# Side-chain requirements of a minibinder against IolR

The surface that the binder covered on IolR, an HTH-type transcriptional regulator from Bacillales, comprised a helix bearing both nonpolar and acidic side chains, a neighbouring strand and the loops around them. The 63-residue binder laid its first helix across the target's helix and strand, while its second and third helices reached mainly into the loops.

Target sequence: MLKPKRIKQIQDYIMEHNTVSLDELVNVFNVSKNTIRRDIQELVEGGEIKKVYGGVTAVNITTLLSFNDRKTRNRSEKQRIAKAAARYVNDGDIIYIDSGTTTLEMIEYIKHINLTLITSNLDFILGALPYSNLNVISTGGVLERKTKSFASIKNTDLLKAYNINKAFMASTGVSLSSGVTNSSPLESEIKQIVVERSREVFLLVDRCKFGKHALMTYCNLEDIDYLVTDSIPGSDYLQYAKQNDINLVVADE

Starting binder sequence: MTREELIKDFIKQWAYAFLVQFRFWKKKNPKKSDAEIFKMTSKQLADGPDHFPNWFLYMHGLL

Backbone model:
């Protein structure tokens, strides 16, 4: 196999399987361990993978993407997920809207309902501004520009004062092993409180988020009442959802 | 930011991330010992593709 084609296939394999041993790569590609080490070194120098104990792993592209890059990706799937979730919003509800490119799409489907909205996301607040039927409560704090979210340790006290009917939560990655994850430690503390304080918790994730994880776990999958997604997840997730009374909602085209 | 300022911020942010994640796992696993939760939390934050050093470098524009 030609070296440029082999290196791309190795990169694609690592991206698909995330963390891979060198011995696994030797077996899959049927080349010497020294050849694998040289190919891996090129990919490491290119910044697309990194060396870890016992092997190599993909650089997590979701932690390297800005909010704006994520906003334009998979827009129609995010709109379908948000629309499906919005059907659960009732007049007079007190809802929490998490920061996220999928949760942001909910504004178009709830903007005419009489609601109390609690959010830390700047774009959601701006989107809600024209609609007087929305009683908007900002969590306040310091603006984190990379996420366009307000954050403060004092937000935890504010959130404990509310009895939230429904929380619509985002995630960087969801897995059976890591649960529901996000990158920021401060945001993770806030999300943990929101999940604890909410009567019903909705997780809005597209198919790309399954089998992924970020730095912090903010809740277990069993803490989710509704899992709202754009496609049927793998059978292990289906079995887990059934066993834990998680309502799977697959958004229609 | 100087090297020393970066190291001091690393220590501070690590301690905060660890505390937040330790409290979460202890709450979700009340019958596990503190030592078990400490090891579990340390492994999560130190190992794997989204470990704390990568997050820290990303937040400082160094990744």
């Amino acid at each position: 196999m030609l070296k440029p084609k082999r290196i791309k296939q190795i990169q694609d394999y690592i991206m698909e399987h995330n963390t891979v041993s060198l011995d696994e790569l030797v077996n899959v590609f049927n080349v010497s361990k020294n050849t694998i080490r040289r190919d891996i070194q090129e990919l490491v120098e290119g910044g697309e993978i990194k060396k870890v104990y016992g092997g190599v792993t993909a650089v997590n592209i979701t932690t390297l993407l800005s909010f704006n890059d994520r906003k334009t990706r998979n827009r129609s799937e995010k709109q379908r997920i948000a629309k499906a979730a919005a059907r659960y919003v009732n007049d007079g509800d007190i809802i929490y809207i998490d920061s996220g490119t999928t949760t942001l799409e909910m504004i178009e489907y709830i903007k005419h309902i009489n609601l109390t909205l609690i959010t830390s996301n700047l774009d959601f607040i701006l989107g809600a501004l024209p609609y007087s039927n929305l009683n908007v409560i900002s969590t306040g704090g310091v603006l984190e520009r990379k996420t366009k979210s307000f954050a403060s340790i004092k937000n935890t006290d504010l959130l404990k004062a509310y009895n939230i009917n429904k929380a619509f939560m985002a995630s960087t990655g969801v897995s059976l092993s890591s649960g529901v994850t996000n990158s920021s430690p401060l945001e993770s503390e806030i999300k943990q409180i929101v999940v604890e304080r909410s009567r019903e918790v909705f997780l809005l994730v597209d198919r790309c988020k399954f089998g992924k994880h970020a730095l912090m776990t903010y809740c277990n999958l069993e803490d989710i009442d509704y899992l709202v997604t754009d496609s049927i997840p793998g059978s292990d997730y289906l079995q887990y959802a059934k066993q834990n009374d998680i309502n799977l909602v697959v958004a229609d085209e | 930011m100087t090297r020393e300022e970066l190291i001091k911020d690393f220590i501070k942010q690590w301690a905060y991330a660890f505390l937040v994640q330790f409290r979460f796992w202890k709450k979700k696993n009340p019958k596990k010992s503190d030592a078990e939760i400490f090891k579990m939390t340390s492994k999560q934050l130190a190992d794997g593709p989204d470990h704390f050093p990568n997050w820290f470098l990303y937040m400082h524009g160094l990744l």

All structures and outcomes here came from computational prediction, and none was confirmed by experiment. Each mutant was made from, and compared with, the best design up to that point, termed the working design.

## 1. R23→Y and K28→S

In the binder's first helix, R23 had no stable target contact, whereas K28 formed a salt bridge with target D223. Replacing both left predicted affinity about the same, and neither mutation was kept. Y23 found no partner, but S28 hydrogen-bonded to target N220, which may have offset the lost charge pair.

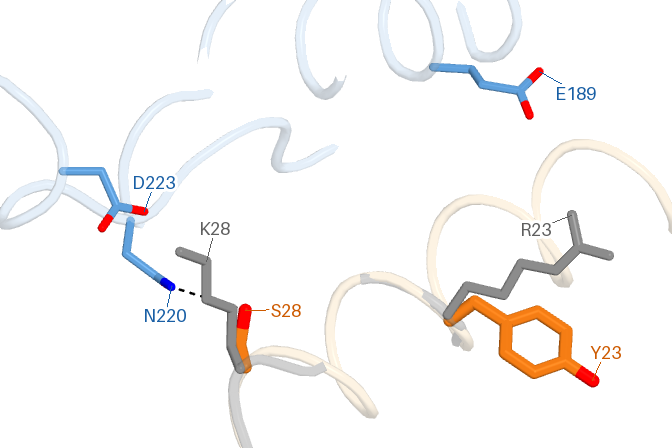
K28→S and R23→Y near target E189, N220 and D223, with old side chains in gray, new ones in orange and target residues in blue. The close-ups each come from a single predicted structure, whose polar contacts are dashed; the discussion ignores those that don't recur across predictions.

## 2. G48→W and N54→Q

Neither G48, in a binder loop, nor N54, in the third helix, engaged the target consistently. The modelled interface deteriorated, and the mutant was discarded. W48 lay against target S178 and H213, while Q54 remained free. These contacts did not explain the decline, although the loop may have needed the flexibility of glycine.

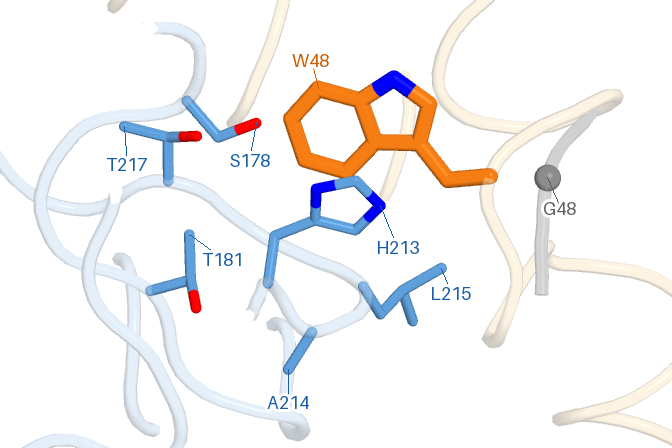
G48→W beside target S178, H213, A214 and L215.

## 3. Q44→W and N54→E

Binder Q44, in the second helix, hydrogen-bonded to the backbone of target L215, while N54 had no regular partner. Predicted affinity was far lower for the mutant, which was rejected. It could not be placed reliably on the target. Exchanging a backbone-binding amide for a bulky ring was a plausible cause, but the new charge at position 54 could also have contributed.

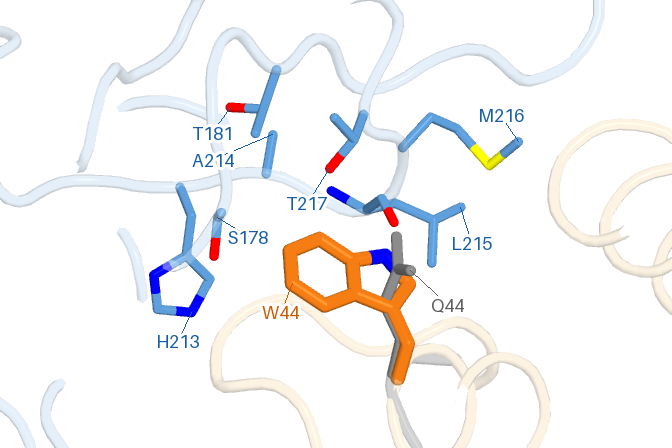
Q44→W laid onto the earlier design's pose, near target H213, L215 and T217.

## 4. Y16→F

Binder Y16 rested on target P185 and L186 and hydrogen-bonded to E189. Removing its hydroxyl made no appreciable difference to the modelled interface, and tyrosine stayed. F16 lost the hydrogen bond but preserved both nonpolar contacts, suggesting that the bond added little, as is common where water competes for polar groups.

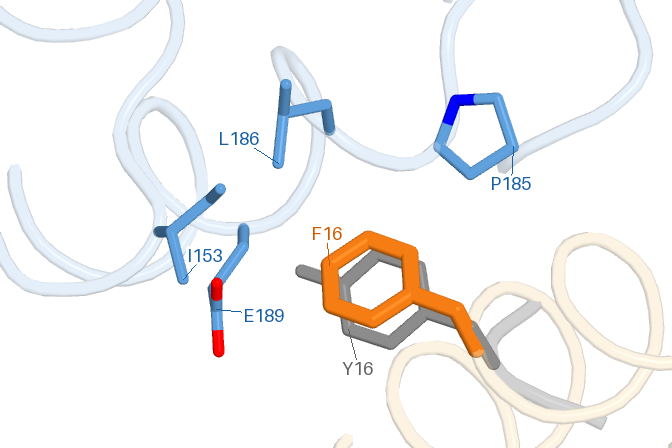
Y16→F with target I153, P185, L186 and E189.

## 5. L19→E and H51→D

Binder L19 made no sustained contact, and H51 only grazed target L215. With both made acidic, predicted affinity was higher, and the mutant became the working design. E19 still had no partner and D51 still only brushed L215, so the contacts offered no explanation, and neither mutation could be credited alone.

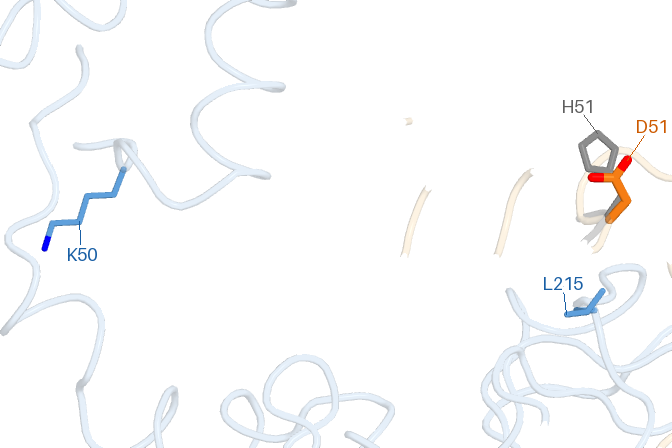
H51→D with target K50 and L215.

## 6. P53→V

P53 sat in the binder's third helix without a lasting target contact. Valine improved the modelled interface and was carried forward. V53 did not engage the target either, but the binder shifted. Its D51 now hydrogen-bonded to target S183 and touched A214, its A17 reached target M216, and its W55 left target L215. Because proline lacks the amide hydrogen used in helical bonding, replacing it may have let the helix settle differently.

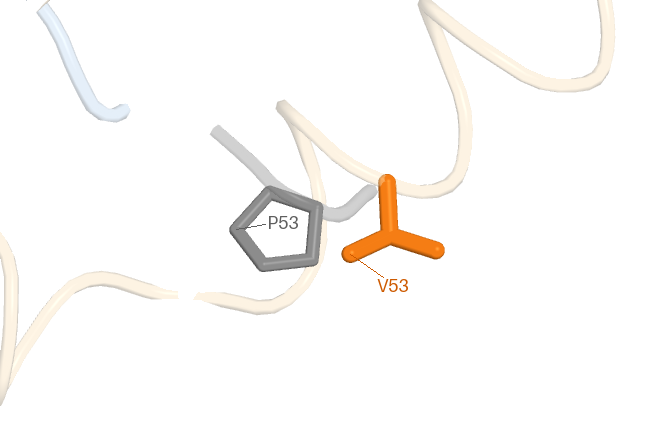
P53→V, with the old binder laid onto the new pose and no target residue close enough to draw.

## 7. Y16→L and Q21→H

Binder Y16 covered target P185 and L186 and bonded to E189, while binder Q21 lay against target M216 and T217 and hydrogen-bonded to the latter's backbone. The modelled interface deteriorated severely, and both mutations were dropped. No dependable arrangement of the complex emerged. Since phenylalanine had been tolerated at position 16, the likelier causes were loss of the aromatic ring, loss of the glutamine's backbone bond, or both.

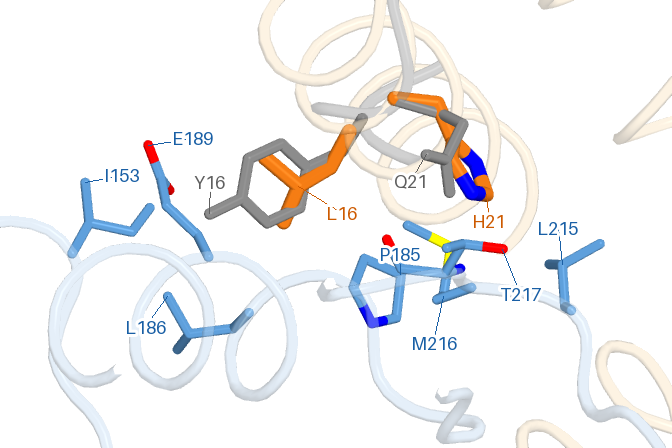
Y16→L and Q21→H with target P185, L186, E189, M216 and T217.

## 8. W14→F and W25→L

Two tryptophans of the binder's first helix, W14 and W25, touched target L215 and T217, respectively. Predicted affinity was much lower without them, so both were retained. Neither smaller replacement held a contact, and the recent gains at binder A17 and D51 disappeared. New contacts from binder K28, Q44 and W55 evidently did not compensate. One or both large rings probably helped to seat the binder.

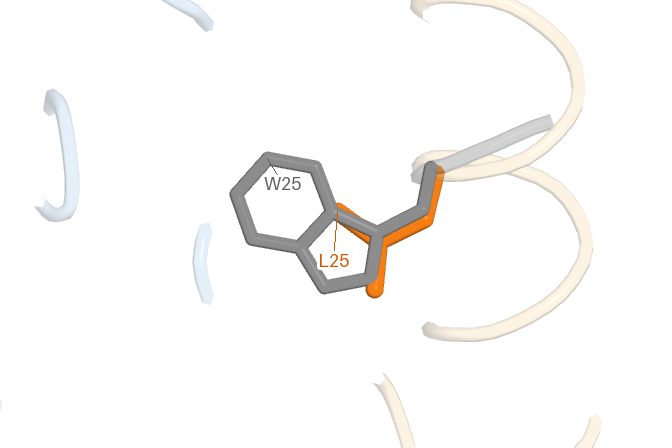
W25→L, with the old binder superimposed on the new pose and no target residue within drawing range.

## 9. A17→R and M59→E

Binder A17 fitted against target P185 and M216, and binder M59 against target E144, K146 and T147. The charged replacements gave lower predicted affinity and were not adopted. R17 kept the same partners, whereas E59 held only a salt bridge to K146. Binder P49 gained a contact, but Y16, F52 and W55 each lost packing. Crowding by arginine or loss of the methionine's broader contact could have been responsible.

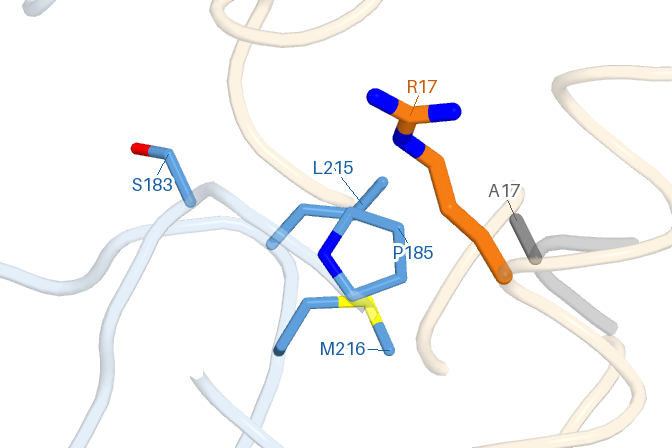
A17→R near target S183, P185, L215 and M216, with the old binder laid onto the new pose.

## 10. R23→K

By this stage, binder R23 formed a salt bridge with target E189. Predicted affinity was essentially unchanged with lysine, and the working design kept arginine. K23 made no stable contact, and binder D51 lost its packing against target L215. The salt bridge therefore seemed to contribute little.

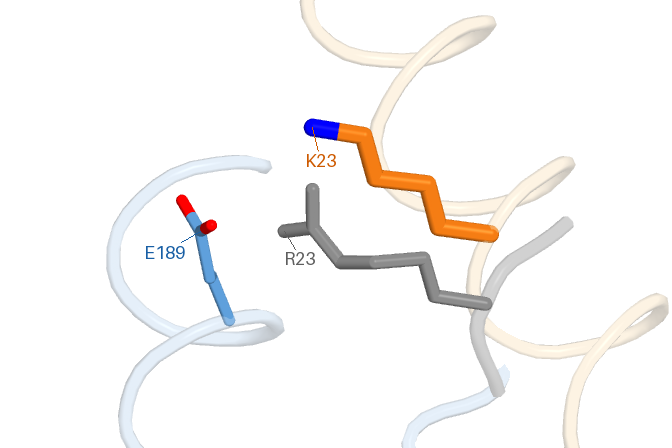
R23→K beside target E189.

## 11. K31→E and L45→F

Binder K31 occupied a loop with no persistent target contact, while L45, in the second helix, leaned on target L215. The modelled interface improved, and both mutations entered the working design. E31 remained unengaged, and F45 met the same leucine. The broader ring may have covered it more fully, although this mutant alone could not separate that effect from the charge reversal.

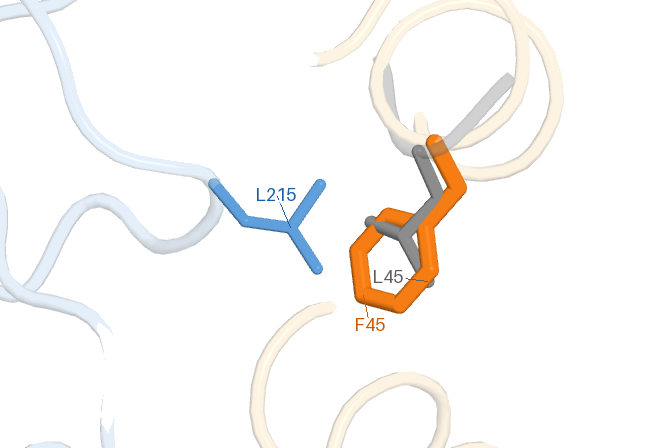
L45→F beside target L215, with the old binder overlaid on the new pose.

## 12. D51→E

Binder D51 touched target S183, A214 and L215, hydrogen-bonding to S183 and the L215 backbone. Lengthening it left the modelled interface about as favorable as before, and aspartate remained. E51 preserved only the S183 bond and the A214 contact, and binder Y16 stopped packing against target E189. Either acid apparently sufficed, perhaps because both reached the serine.

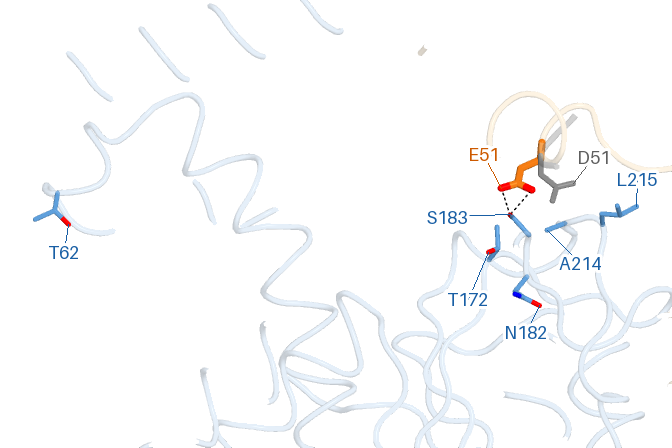
D51→E among target N182, S183, A214 and L215.

## 13. F45→L

Binder F45, which lay on target L215, was returned to leucine with E31 left in place. Predicted affinity was lower, so phenylalanine stayed. L45 still touched L215, but binder W14 no longer did. This reversal isolated a benefit of the phenylalanine, which probably helped to organize a nonpolar cluster around the target leucine.

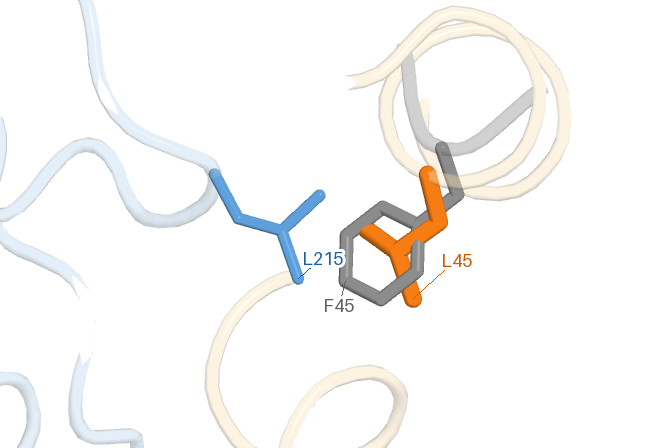
F45→L beside target L215.

## 14. P49→F and L63→Q

Binder P49 contacted target H213 and A214, and the binder's terminal L63 met target L64. Predicted affinity hardly moved, and the mutant was set aside. Neither new side chain held a contact. Binder F45 gained target M216, while binder W14, F24 and F52 each lost a partner. The packing at positions 49 and 63 thus appeared dispensable, unless the new contact masked its loss.

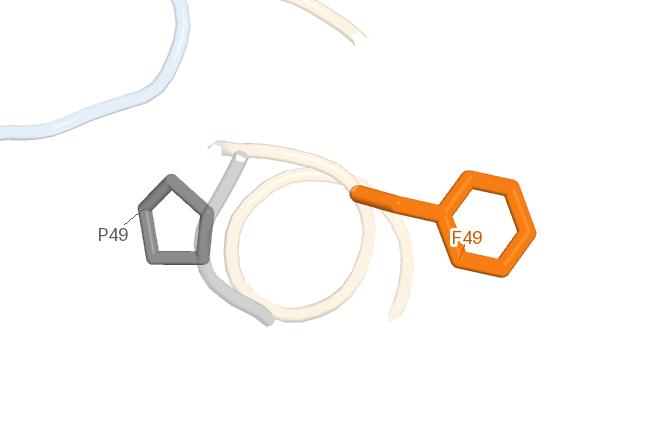
P49→F, with the old binder laid onto the new pose and no target residue near enough to show.

## 15. Q13→Y and N54→K

Binder Q13 only skimmed target P185, and binder N54 now rested against target L64. The modelled interface deteriorated sharply, and the working design stood. Y13 reached target I153 and L186, and binder Y16 and P49 also gained contacts, but K54 had none. Binder W55 lost target S183, and binder M59 lost target E144 and K146. Either mutation may have displaced the third helix, the tyrosine through bulk or the lysine through charge.

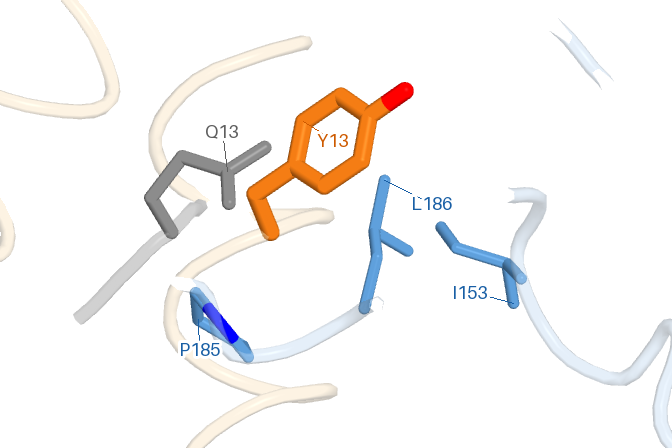
Q13→Y with target I153, P185 and L186.

## 16. F45→K

The ring of binder F45, lying against target L215, was exchanged for a flexible, charged chain. The result was lower predicted affinity, and the mutation was rejected. K45 touched target S178, T181 and L215 and hydrogen-bonded to T217 and the L215 backbone. However, binder Q44 lost its own bond to that backbone, and binder P49 left target H213 and A214. The new polar contacts presumably could not repay the lost ring and the cost of partly burying a charge.

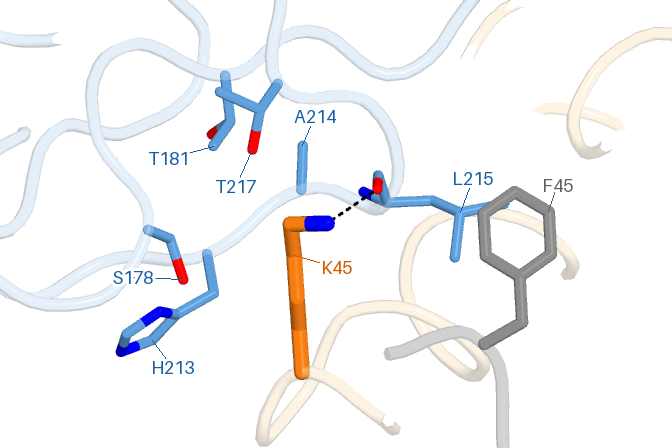
F45→K near target S178, T181, L215 and T217, with the old binder laid onto the new pose.

## 17. V20→A and Q44→S

Binder V20 sat against target E189 and M216, and binder Q44 bonded to the backbone of target L215. With both shortened, predicted affinity was far lower, and neither mutation was kept. A20 retained only E189, S44 had no steady partner, and binder P49 and D51 lost packing along target residues 213–215. The side chains were probably too short to reach, although their separate shares remained unknown.

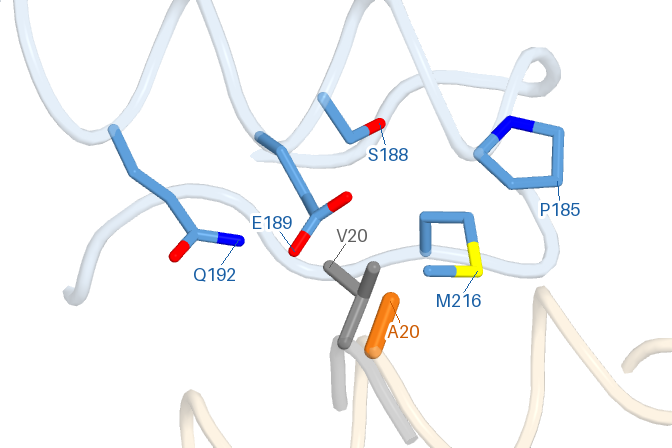
V20→A with target P185, E189, Q192 and M216.

## The final design and what the target favored

The best design was the product of mutant 11 and carried L19→E, K31→E, L45→F, H51→D and P53→V. Its predicted affinity was far higher than that of the starting binder, and its interface was modelled with confidence.

Final binder sequence: MTREELIKDFIKQWAYAFEVQFRFWKKKNPEKSDAEIFKMTSKQFADGPDDFVNWFLYMHGLL

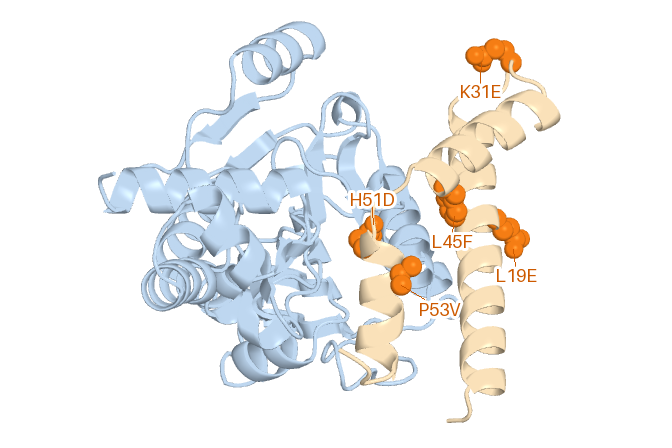
The whole final complex, with the target in pale blue, the binder in pale orange and side chains that differ from the start as orange spheres.

The predictions favored aromatic cover for target L215, supplied by binder W14, F45 and F52, with phenylalanine preferred to leucine or lysine at position 45. Around target P185 and M216, they favored an aromatic ring at binder position 16, a small A17 and a nonpolar V20. Binder Q21 and Q44 bonded to the target backbone at T217 and L215, while binder F24 and W25 covered the strand. Support for several of these positions came only from paired mutations, and F24 and F52 were never varied.

In the binder's third helix, the models preferred valine to proline at position 53 and accepted either acid at 51, opposite target S183. Binder W55, Y58 and M59 extended the interface over the target's loops. The hydroxyl of binder Y16, the salt bridges of R23 and K28, and the packing of P49 and L63 appeared replaceable.

The changes to avoid, on these predictions, were those that shrank the central nonpolar side chains, replaced the backbone-binding glutamines, or added bulk at binder positions 13, 17 and 48, although most were tested only in pairs. A new contact was no assurance of higher predicted affinity when it came at the expense of its neighbours.